Mutations in a nanobody designed against a bacterial dUTP diphosphatase

Target, a bacterial dUTP diphosphatase: MPSKAYPGDLGFDLYASVDCEIPPSEQAAVGTGITVEMPEGWGGILKDRSSMALKRIYISAGVIDQGYRGEIKALLRNESQVTYKIRRGDKIAQMVPVQVTDWTVMETSGLKDTDRDANGFGSSGK

Starting nanobody, numbered sequentially along the chain, as is the target: QVQLQESGGGLVQAGGSLRLSCAASGRDIRIPGMGWYRQAPGKERELVATISEELGTNYADSVRGRFTIARDNAKNTVYLQMNSLNPEDTAVYYCNAFAFVYERRRFGGYWGQGTQVTVSS

Predicted complex (target, then binder):
Amino acid sequence: MPSKAYPGDLGFDLYASVDCEIPPSEQAAVGTGITVEMPEGWGGILKDRSSMALKRIYISAGVIDQGYRGEIKALLRNESQVTYKIRRGDKIAQMVPVQVTDWTVMETSGLKDTDRDANGFGSSGK
Amino acid sequence: QVQLQESGGGLVQAGGSLRLSCAASGRDIRIPGMGWYRQAPGKERELVATISEELGTNYADSVRGRFTIARDNAKNTVYLQMNSLNPEDTAVYYCNAFAFVYERRRFGGYWGQGTQVTVSS
């Protein structure tokens, strides 16, 4: 269950709904048990946790386009030399709602850059 | 769950102004976004303006400069100040809240019933 943000904090913490392991140089889509029906005019960006990034675990695809319906999954890539273990209930990402325009449609597949990739959604740019 | 109540619609002459309001209520909810949409007879519903919890705004080109969206986070209420109205603004105006409902572990959009705005020439 995502926790409430601090006053002034606009993100939603996301927690793993399953146990899993991510071997070195691999990635996994980790479920959160949170669903979304993203309304027109809005999208979401998944952000890394600093503690995980220090261990070289990054979000590979982090954009949820308007119109998306389904479970929020964090696509995590392990850039370290050791297997990263995730337990159910571990905080694994934060989702930040964003306002969108029509230019954000149609990125449907493929992972992109090193830090914040879209999981089948349109690119946010930076 | 999430209930939305619009008010402030009505009949106004071209060049006039109206202010719409919409209050959202619900148990254990957080509302990262609110917005106004409109639907004229025989047309698809279109986005008018959105506003985030941090009060960032976005407007459709057709209303930019004439309409102002504002939000009172303490009351979960969104407003639309509509100035320089013209007959093409005639539509049913719908409030929408992009909300997280903790009990259901779900983000979604929730709609009000709509309020009629009619601009006479």
């Amino acid at each position: 269950m995502p926790s409430k943000a601090y006053p002034g904090d606009l993100g939603f913490d996301l927690y793993a709904s399953v146990d899993c392991e991510i071997p070195p140089s691999e990635q996994a889509a980790v479920g959160t048990g949170i669903t979304v029906e993203m309304p027109e005019g809005w999208g979401g960006i998944l952000k890394d946790r600093s503690s995980m990034a220090l261990k070289r675990i990054y979000i590979s695809a982090g954009v949820i386009d308007q119109g998306y319906r389904g479970e929020i999954k964090a696509l995590l890539r392990n850039e370290s030399q050791v297997t990263y273990k995730i337990r159910r209930g571990d905080k694994i990402a934060q989702m930040v709602p964003v306002q969108v325009t029509d230019w954000t449609v149609m990125e449907t597949s493929g992972l992109k850059d090193t830090d914040r990739d879209a999981n089948g959604f349109g690119s946010s740019g930076k | 769950q999430v209930q939305l109540q619009e008010s402030g619609g009505g009949l106004v002459q071209a060049g006039g102004s109206l202010r719409l309001s919409c209050a959202a209520s619900g148990r254990d909810i957080r509302i990262p976004g609110m917005g106004w949409y409109r639907q004229a007879p025989g047309k698809e519903r279109e986005l008018v303006a959105t506003i985030s919890e941090e009060l960032g705004t976005n407007y459709a080109d057709s209303v930019r400069g004439r309409f102002t969206i504002a939000r009172d986070n303490a009351k979960n209420t969104v407003y639309l100040q509509m100035n320089s109205l013209n007959p093409e603004d005639t539509a049913v105006y719908y409030c929408n809240a992009f909300a997280f409902v903790y009990e259901r572990r779900r983000f979604g959009g929730y709609w009000g019933q709509g309020t009629q705005v009619t601009v006479s020439s």

All structures and outcomes here are computational predictions, and none was measured in an experiment.

Trial 1. The starting nanobody received Gly56→Phe in CDR2 and Asn96→Asp and Arg105→Lys in CDR3. The Gly56 backbone had hydrogen-bonded to target Gln99, and Asn96 had grazed target Pro39. Arg105 had lain against target Met1 and Ile34, hydrogen-bonded to the backbone of Thr32 and Gly33, and paired backbone to backbone with Thr35. The predicted interaction with the target suffered, so the starting sequence remained the working design. Phe56 kept the backbone bond but added nothing, and Asp96 made no lasting contact. Lys105 retained only Ile34 and Thr35, while the nanobody's Phe100 lost target Pro2. The cause was not isolated, although a new carboxylate near the target's Glu37 and Glu40 may have been unfavorable.

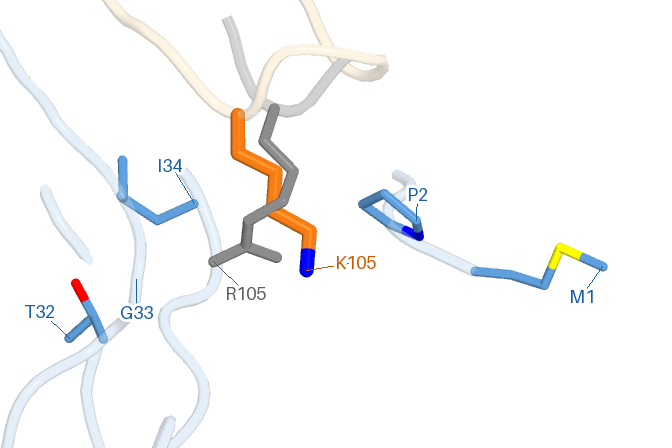
Arg105→Lys beside target Met1, Pro2, Thr32, Gly33 and Ile34, with the old side chain in gray, the new one in orange and target residues in blue. These views use one predicted model apiece and draw its polar contacts as dashes; the text goes by what most predictions agree on, which may be fewer bonds.

Trial 2. Pro32→Val and Gly33→Ser altered adjacent residues of CDR1. Pro32 had rested on target Phe12 and Pro97, whereas the nanobody's Gly33 had only brushed target Trp42. This variant probably bound far worse, by the model's estimate, and was dropped. No reliable bound structure emerged. Proline restricts the backbone and glycine permits conformations that other residues resist, so either mutation could have reshaped the loop.

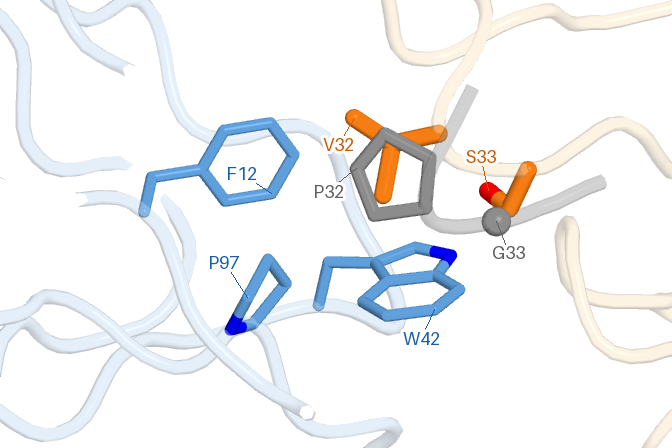
Pro32→Val and Gly33→Ser with target Phe12, Trp42 and Pro97.

Trial 3. Pro32→Val was next combined with Gly33→Trp and, in CDR2, Glu54→Ile. Besides the two CDR1 residues facing target Phe12, Pro97 and Trp42, this replaced a glutamate that had leaned on target Leu10. The verdict was much weaker predicted binding, and the working design stood. The variant could not be placed on the target with confidence. An indole may have been too large for the space left by glycine, but the valine shared with trial 2 was an equally plausible cause.

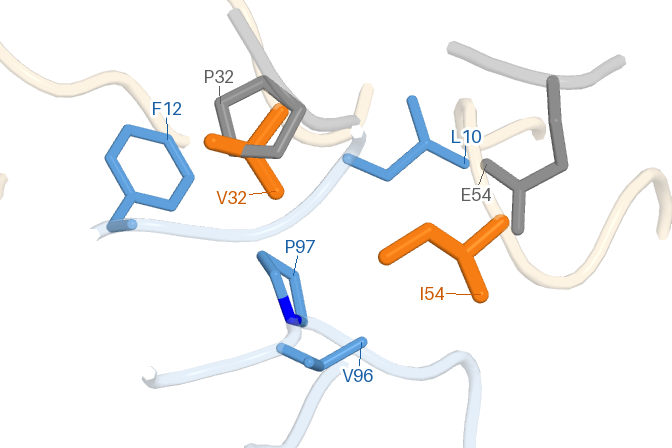
Pro32→Val and Glu54→Ile, overlaid on the earlier design's pose, with target Leu10, Phe12, Val96 and Pro97.

Trial 4. Phe98→Val, Phe107→Gln and Gly109→Asp all fell in CDR3. Phe98 had nestled among target Met38, Pro39, Trp42 and Pro97. Phe107 had contacted target Phe12, Ile34, Val36, Ile72 and Met95 while its backbone paired with Thr35 and Glu37, and Gly109 had skimmed target Glu37 and Pro39. Owing to these mutations, the modelled complex weakened sharply, and none was kept. Its geometry was too uncertain to yield contacts. Removing two rings from hydrophobic surroundings was the likeliest reason, although an aspartate beside target Glu37 could have added repulsion.

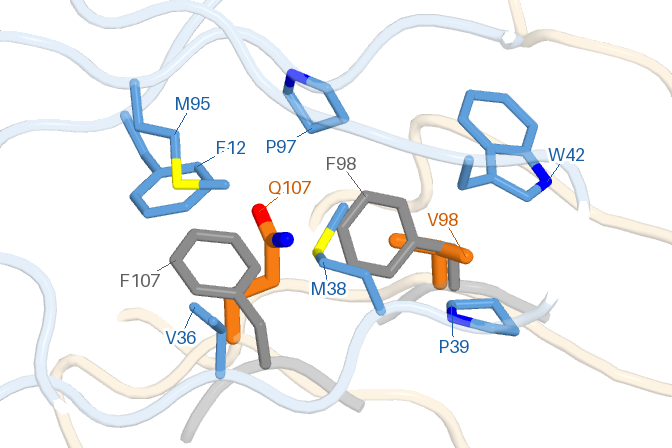
Phe107→Gln and Phe98→Val with target Phe12, Val36, Met38, Pro39, Trp42, Met95 and Pro97.

Trial 5. Phe100→Glu was made alone, at a CDR3 position whose ring had touched target Pro2, Phe12 and Ile34. With the working design as the baseline, it greatly lowered predicted affinity and was set aside. No dependable binding mode was found. The ring presumably supplied a broad nonpolar surface that glutamate could not replace, and a carboxylate would have had to shed water among these neighbors without gaining a partner.

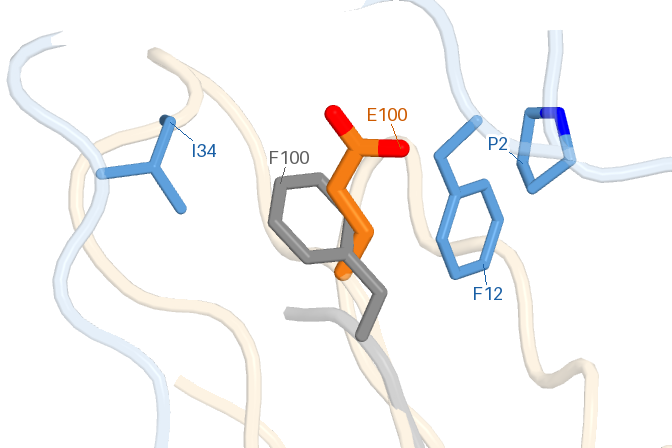
Phe100→Glu with target Pro2, Phe12 and Ile34.

Trial 6. Phe98→Gly removed the CDR3 side chain that had sat against target Met38, Pro39, Trp42 and Pro97. The predicted binding outlook was strongly negative, and phenylalanine was retained. The model did not settle on a trustworthy complex. Glycine probably left the hydrophobic patch uncovered and may also have loosened the loop. This single mutation showed that a change at position 98 was enough to upset the prediction, which trial 4 could not establish.

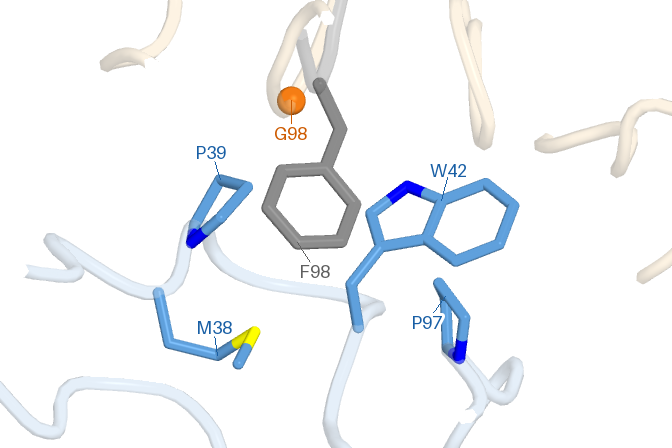
Phe98→Gly, overlaid on the earlier design's pose, with target Met38, Pro39, Trp42 and Pro97.

Trial 7. Gly33→Pro in CDR1 was paired with Phe107→Tyr in CDR3. The glycine had been at the edge of target Trp42, and the phenylalanine had occupied the pocket lined by target Phe12, Ile34, Val36, Ile72 and Met95. The computed interaction suffered badly, leaving the working design unchanged. There was no credible structure to inspect. Proline could have strained CDR1, or the tyrosine hydroxyl could have been ill suited to a nonpolar pocket, and the trial did not separate the two.

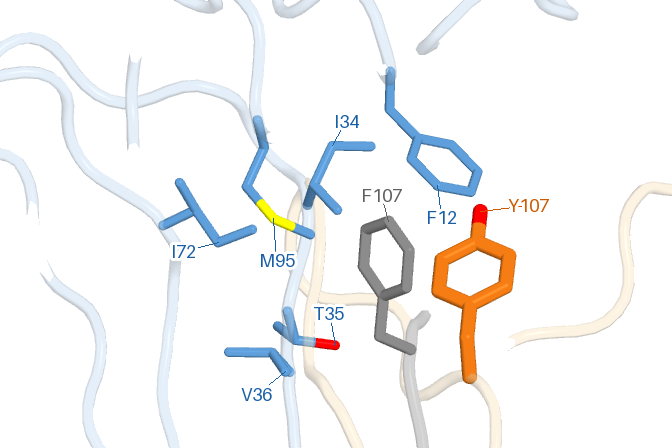
Phe107→Tyr, overlaid on the earlier design's pose, with target Phe12, Ile34, Thr35, Val36, Ile72 and Met95.

Trial 8. Asn58→Gln lengthened a CDR2 side chain by one methylene. The asparagine had made only glancing contact with target Gln99, Val100 and Thr101. The variant was predicted to bind far worse and was discarded. Its placement on the target was uncertain, and the original contacts did not explain so large an effect from so conservative a mutation.

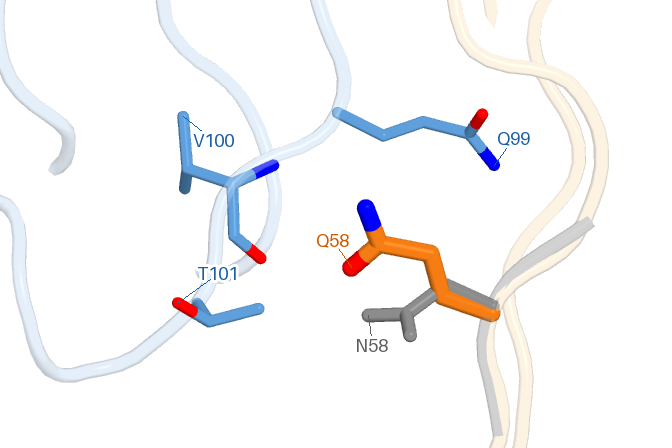
Asn58→Gln, overlaid on the earlier design's pose, with target Gln99, Val100 and Thr101.

Trial 9. Thr57→Ala in CDR2 accompanied Gly109→Ser in CDR3. Thr57 had scarcely reached target Gln99, and Gly109 had been similarly loose against target Glu37 and Pro39. The result was better predicted binding, and this variant became the working design. Ala57 remained marginal, but Ser109 now rested against Glu37 and Pro39. Elsewhere, the nanobody's Phe98 gained target Val36 and its Arg30 reached target Lys4. A small, uncharged side chain at 109 plausibly filled a gap and settled CDR3, although a contribution from Ala57 was not excluded.

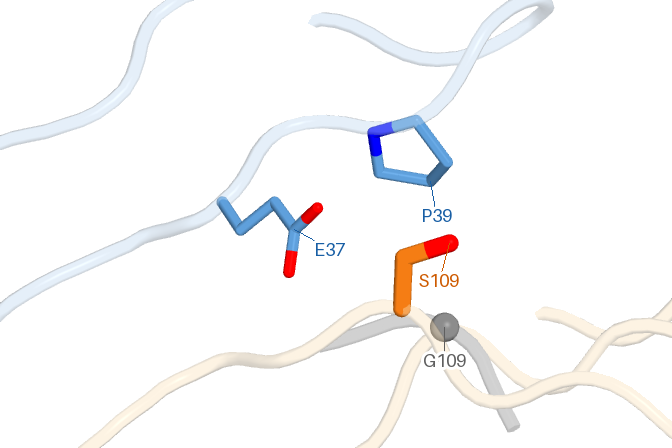
Gly109→Ser with target Glu37 and Pro39.

Trial 10. Glu54→Thr replaced a CDR2 residue that, in the new working design, had touched target Leu10 and formed a salt bridge with target Lys4. Owing to this mutation, the modelled complex strengthened, and Thr54 was carried forward. The threonine kept the Leu10 contact without the salt bridge. The nanobody's Arg30 meanwhile lost its close approach to the like-charged Lys4 and gained a hydrogen bond to the backbone of target Leu10. That rearrangement appeared to be worth more than the ion pair, so the benefit may have arisen mainly through another residue.

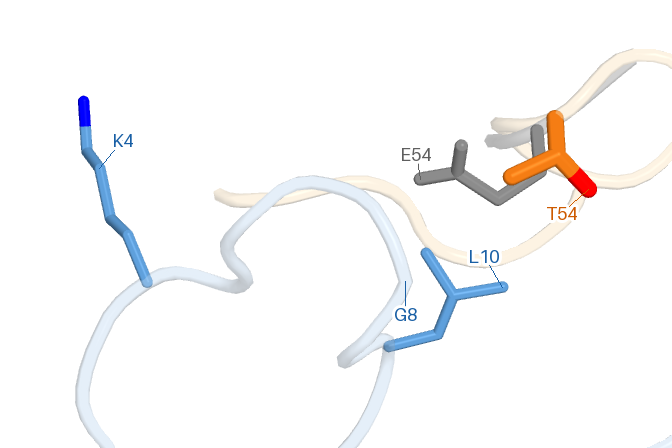
Glu54→Thr with target Lys4, Gly8 and Leu10.

Trial 11. Asn96→Glu, Phe100→Leu and Tyr102→Asn were introduced together in CDR3. Asn96 had lightly touched target Pro39, Phe100 had lain on target Phe12 and Ile34, and Tyr102 had no persistent contact at this stage. Relative to the working design, the mutations lowered predicted affinity steeply and were not adopted. No convincing arrangement of the complex was obtained. Leucine may have been a poor substitute for a flat ring despite being hydrophobic. However, an acid had again been placed at 96, as in trial 1, and Tyr102 could have supported the loop.

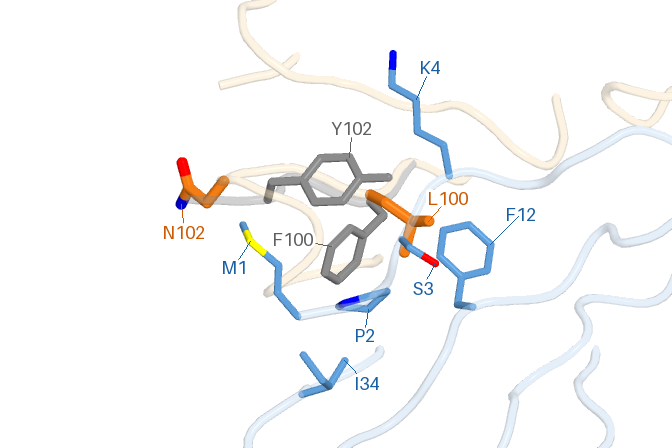
Phe100→Leu and Tyr102→Asn, overlaid on the earlier design's pose, with target Met1, Pro2, Ser3, Lys4, Phe12 and Ile34.

Trial 12. Tyr102→Phe and Phe107→Tyr removed a hydroxyl from one CDR3 ring and added one to another. Tyr102 had been largely free of the target, while Phe107 had filled the pocket around target Val36, Ile72 and Met95. The computed outlook for binding was markedly negative, so both were left behind. Phe102 picked up target Met1, and Tyr107 kept all the phenylalanine's contacts, including the backbone pairing, but the nanobody's Arg30 lost its bond to target Leu10. These changes hardly accounted for the size of the decline. Burial of the hydroxyl was a reasonable suspect, consistent with trial 7, though Tyr107 was never tested alone.

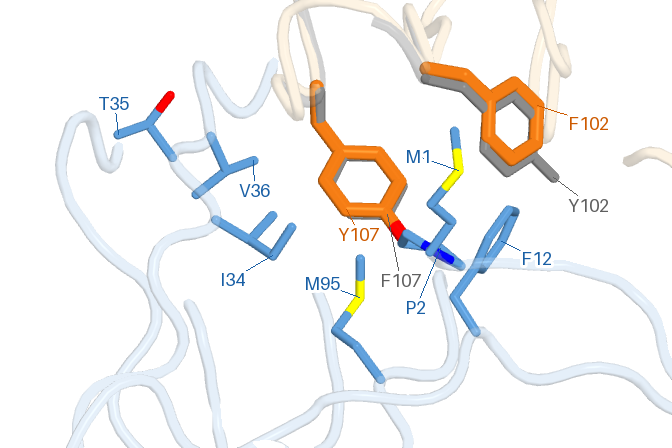
Phe107→Tyr and Tyr102→Phe with target Met1, Pro2, Phe12, Ile34, Thr35, Val36 and Met95.

Trial 13. Met34→Ile in CDR1 was joined by Phe98→Val and Arg105→Gln in CDR3. Met34 had just reached target Trp42, and Phe98 had spanned target Val36, Met38, Pro39, Trp42 and Pro97. Arg105 had touched target Ile34 and hydrogen-bonded to the backbone of Thr32 and Thr35. The predicted interaction suffered severely, and the working design was kept. The model offered no firm structure. In light of trial 6, valine was probably too small to cover the patch served by Phe98, though the other mutations could have contributed.

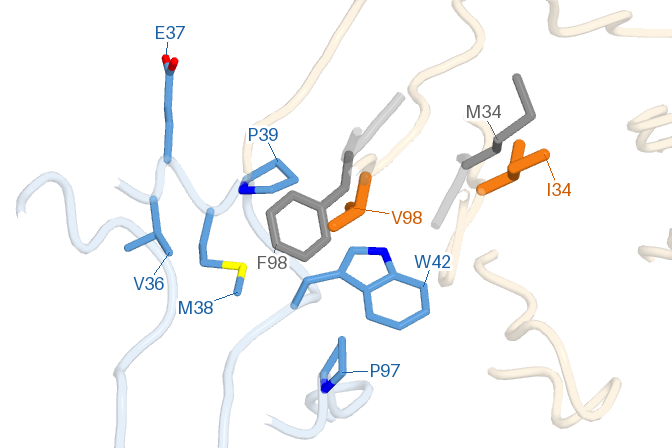
Phe98→Val and Met34→Ile with target Val36, Glu37, Met38, Pro39, Trp42 and Pro97.

Trial 14. Thr50→Ile in CDR2 was combined with the reversion Ser109→Gly. Thr50 had rested on target Trp42 and hydrogen-bonded to target Gln99 through both backbone and side chain, and Ser109 had abutted target Glu37 and Pro39. This variant probably bound worse, according to the model, and was not retained. Ile50 touched target Gly41, Trp42 and Gln99 but lost the hydrogen bonds, although the nanobody's Asn58 gained one to Gln99. Gly109 made only faint contact, and Phe98 lost target Val36, reversing the gains of trial 9. Both the missing threonine hydroxyl and the looser CDR3 plausibly counted against it.

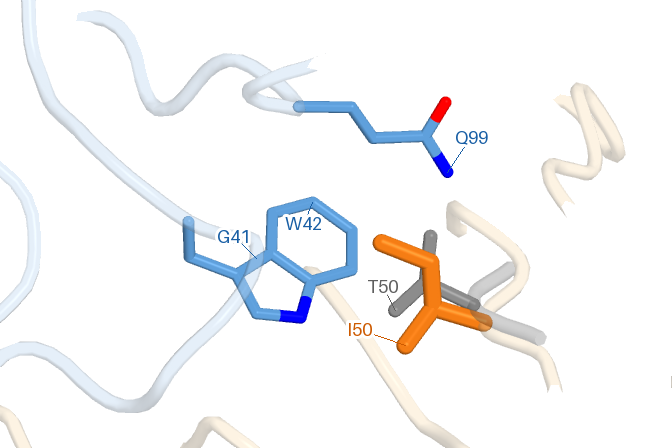
Thr50→Ile with target Gly41, Trp42 and Gln99.

Trial 15. Gly56→Ser and Asn58→Arg in CDR2 came with Arg105→Pro in CDR3. Gly56 had bonded to target Gln99 through its backbone, and Asn58 now lay against the same residue. Arg105 had contacted target Ile34 and the backbone of Thr32 and Thr35. The upshot was stronger predicted binding, and all three entered the working design. Ser56 kept the backbone bond and added a side-chain hydrogen bond to Gln99, while Arg58 maintained contact there. Pro105 still touched Ile34 but gave up the arginine's hydrogen bonds, which were therefore dispensable in this combination. The serine hydroxyl or a stiffer CDR3 may have outweighed that loss, but no mutation could be credited individually.

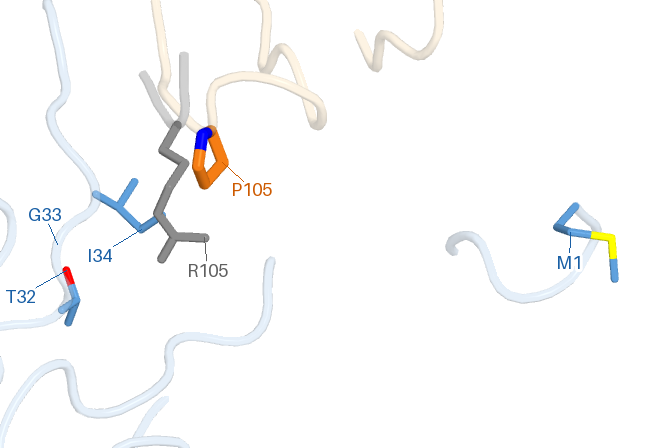
Arg105→Pro with target Met1, Thr32, Gly33 and Ile34.

Trial 16. Ser109→Arg put a long, basic side chain in place of the CDR3 serine that had rested on target Glu37 and Pro39. Owing to this mutation, the predicted complex weakened greatly, and serine stayed. Arg109 kept both contacts but formed no salt bridge with Glu37, and it came close to target Arg69. Repulsion between the two arginines was the likely reason, with bulk a possible further cost.

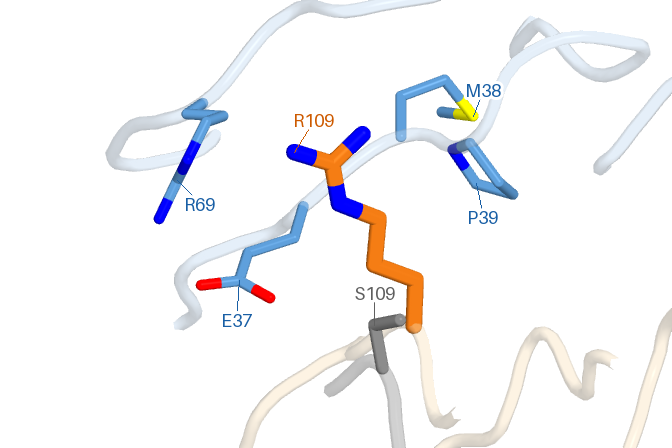
Ser109→Arg with target Glu37, Met38, Pro39 and Arg69.

The best design overall was that of trial 15, which carried Glu54→Thr, Gly56→Ser, Thr57→Ala, Asn58→Arg, Arg105→Pro and Gly109→Ser. It had a confidently modelled interface and was predicted to bind far better than the starting nanobody.

Final nanobody: QVQLQESGGGLVQAGGSLRLSCAASGRDIRIPGMGWYRQAPGKERELVATISETLSARYADSVRGRFTIARDNAKNTVYLQMNSLNPEDTAVYYCNAFAFVYERPRFGSYWGQGTQVTVSS

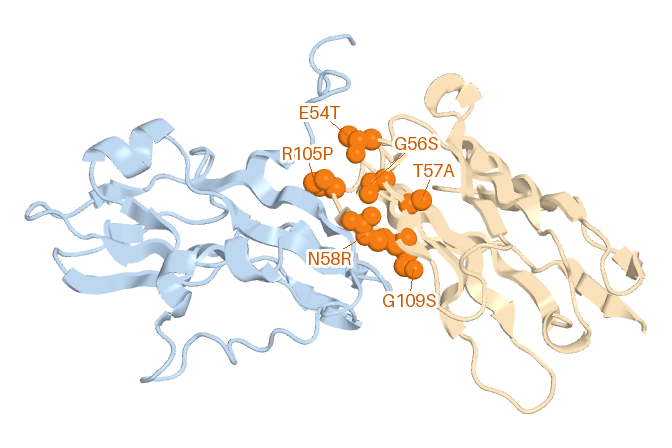
The whole final complex, with the target in pale blue, the nanobody in pale orange and the side chains that differ from the start as orange spheres.

The predictions favored a binder that covered this target's hydrophobic surface with phenylalanines from CDR3. Phe98 lay across target Val36, Met38, Pro39, Trp42 and Pro97, and Phe100 met target Phe12. Phe107 filled the pocket of target Phe12, Ile34, Val36, Ile72 and Met95 while pairing with the backbone of Thr35 and Glu37. Every variant that altered one of these rings fared far worse, although only positions 98 and 100 were tested singly. The same held for the nanobody's Pro32 and Gly33, which were changed only in combinations.

Around that core, the predictions favored small hydroxyl-bearing residues: Thr50 and Ser56 bonding to target Gln99, Thr54 beside target Leu10, and Ser109 against target Glu37 and Pro39. Arg58 and Pro105 were accommodated. The nanobody's Arg30 bonded to the target backbone from Asp9 to Gly11, Tyr37 to the backbone of target Glu40, and Arg106 formed a salt bridge with target Glu37, though none of these three was varied. The predictions argued against shrinking the rings or making them polar, against glutamine at 58, against a long positive side chain near target Arg69 and, more tentatively, against an acid at 96.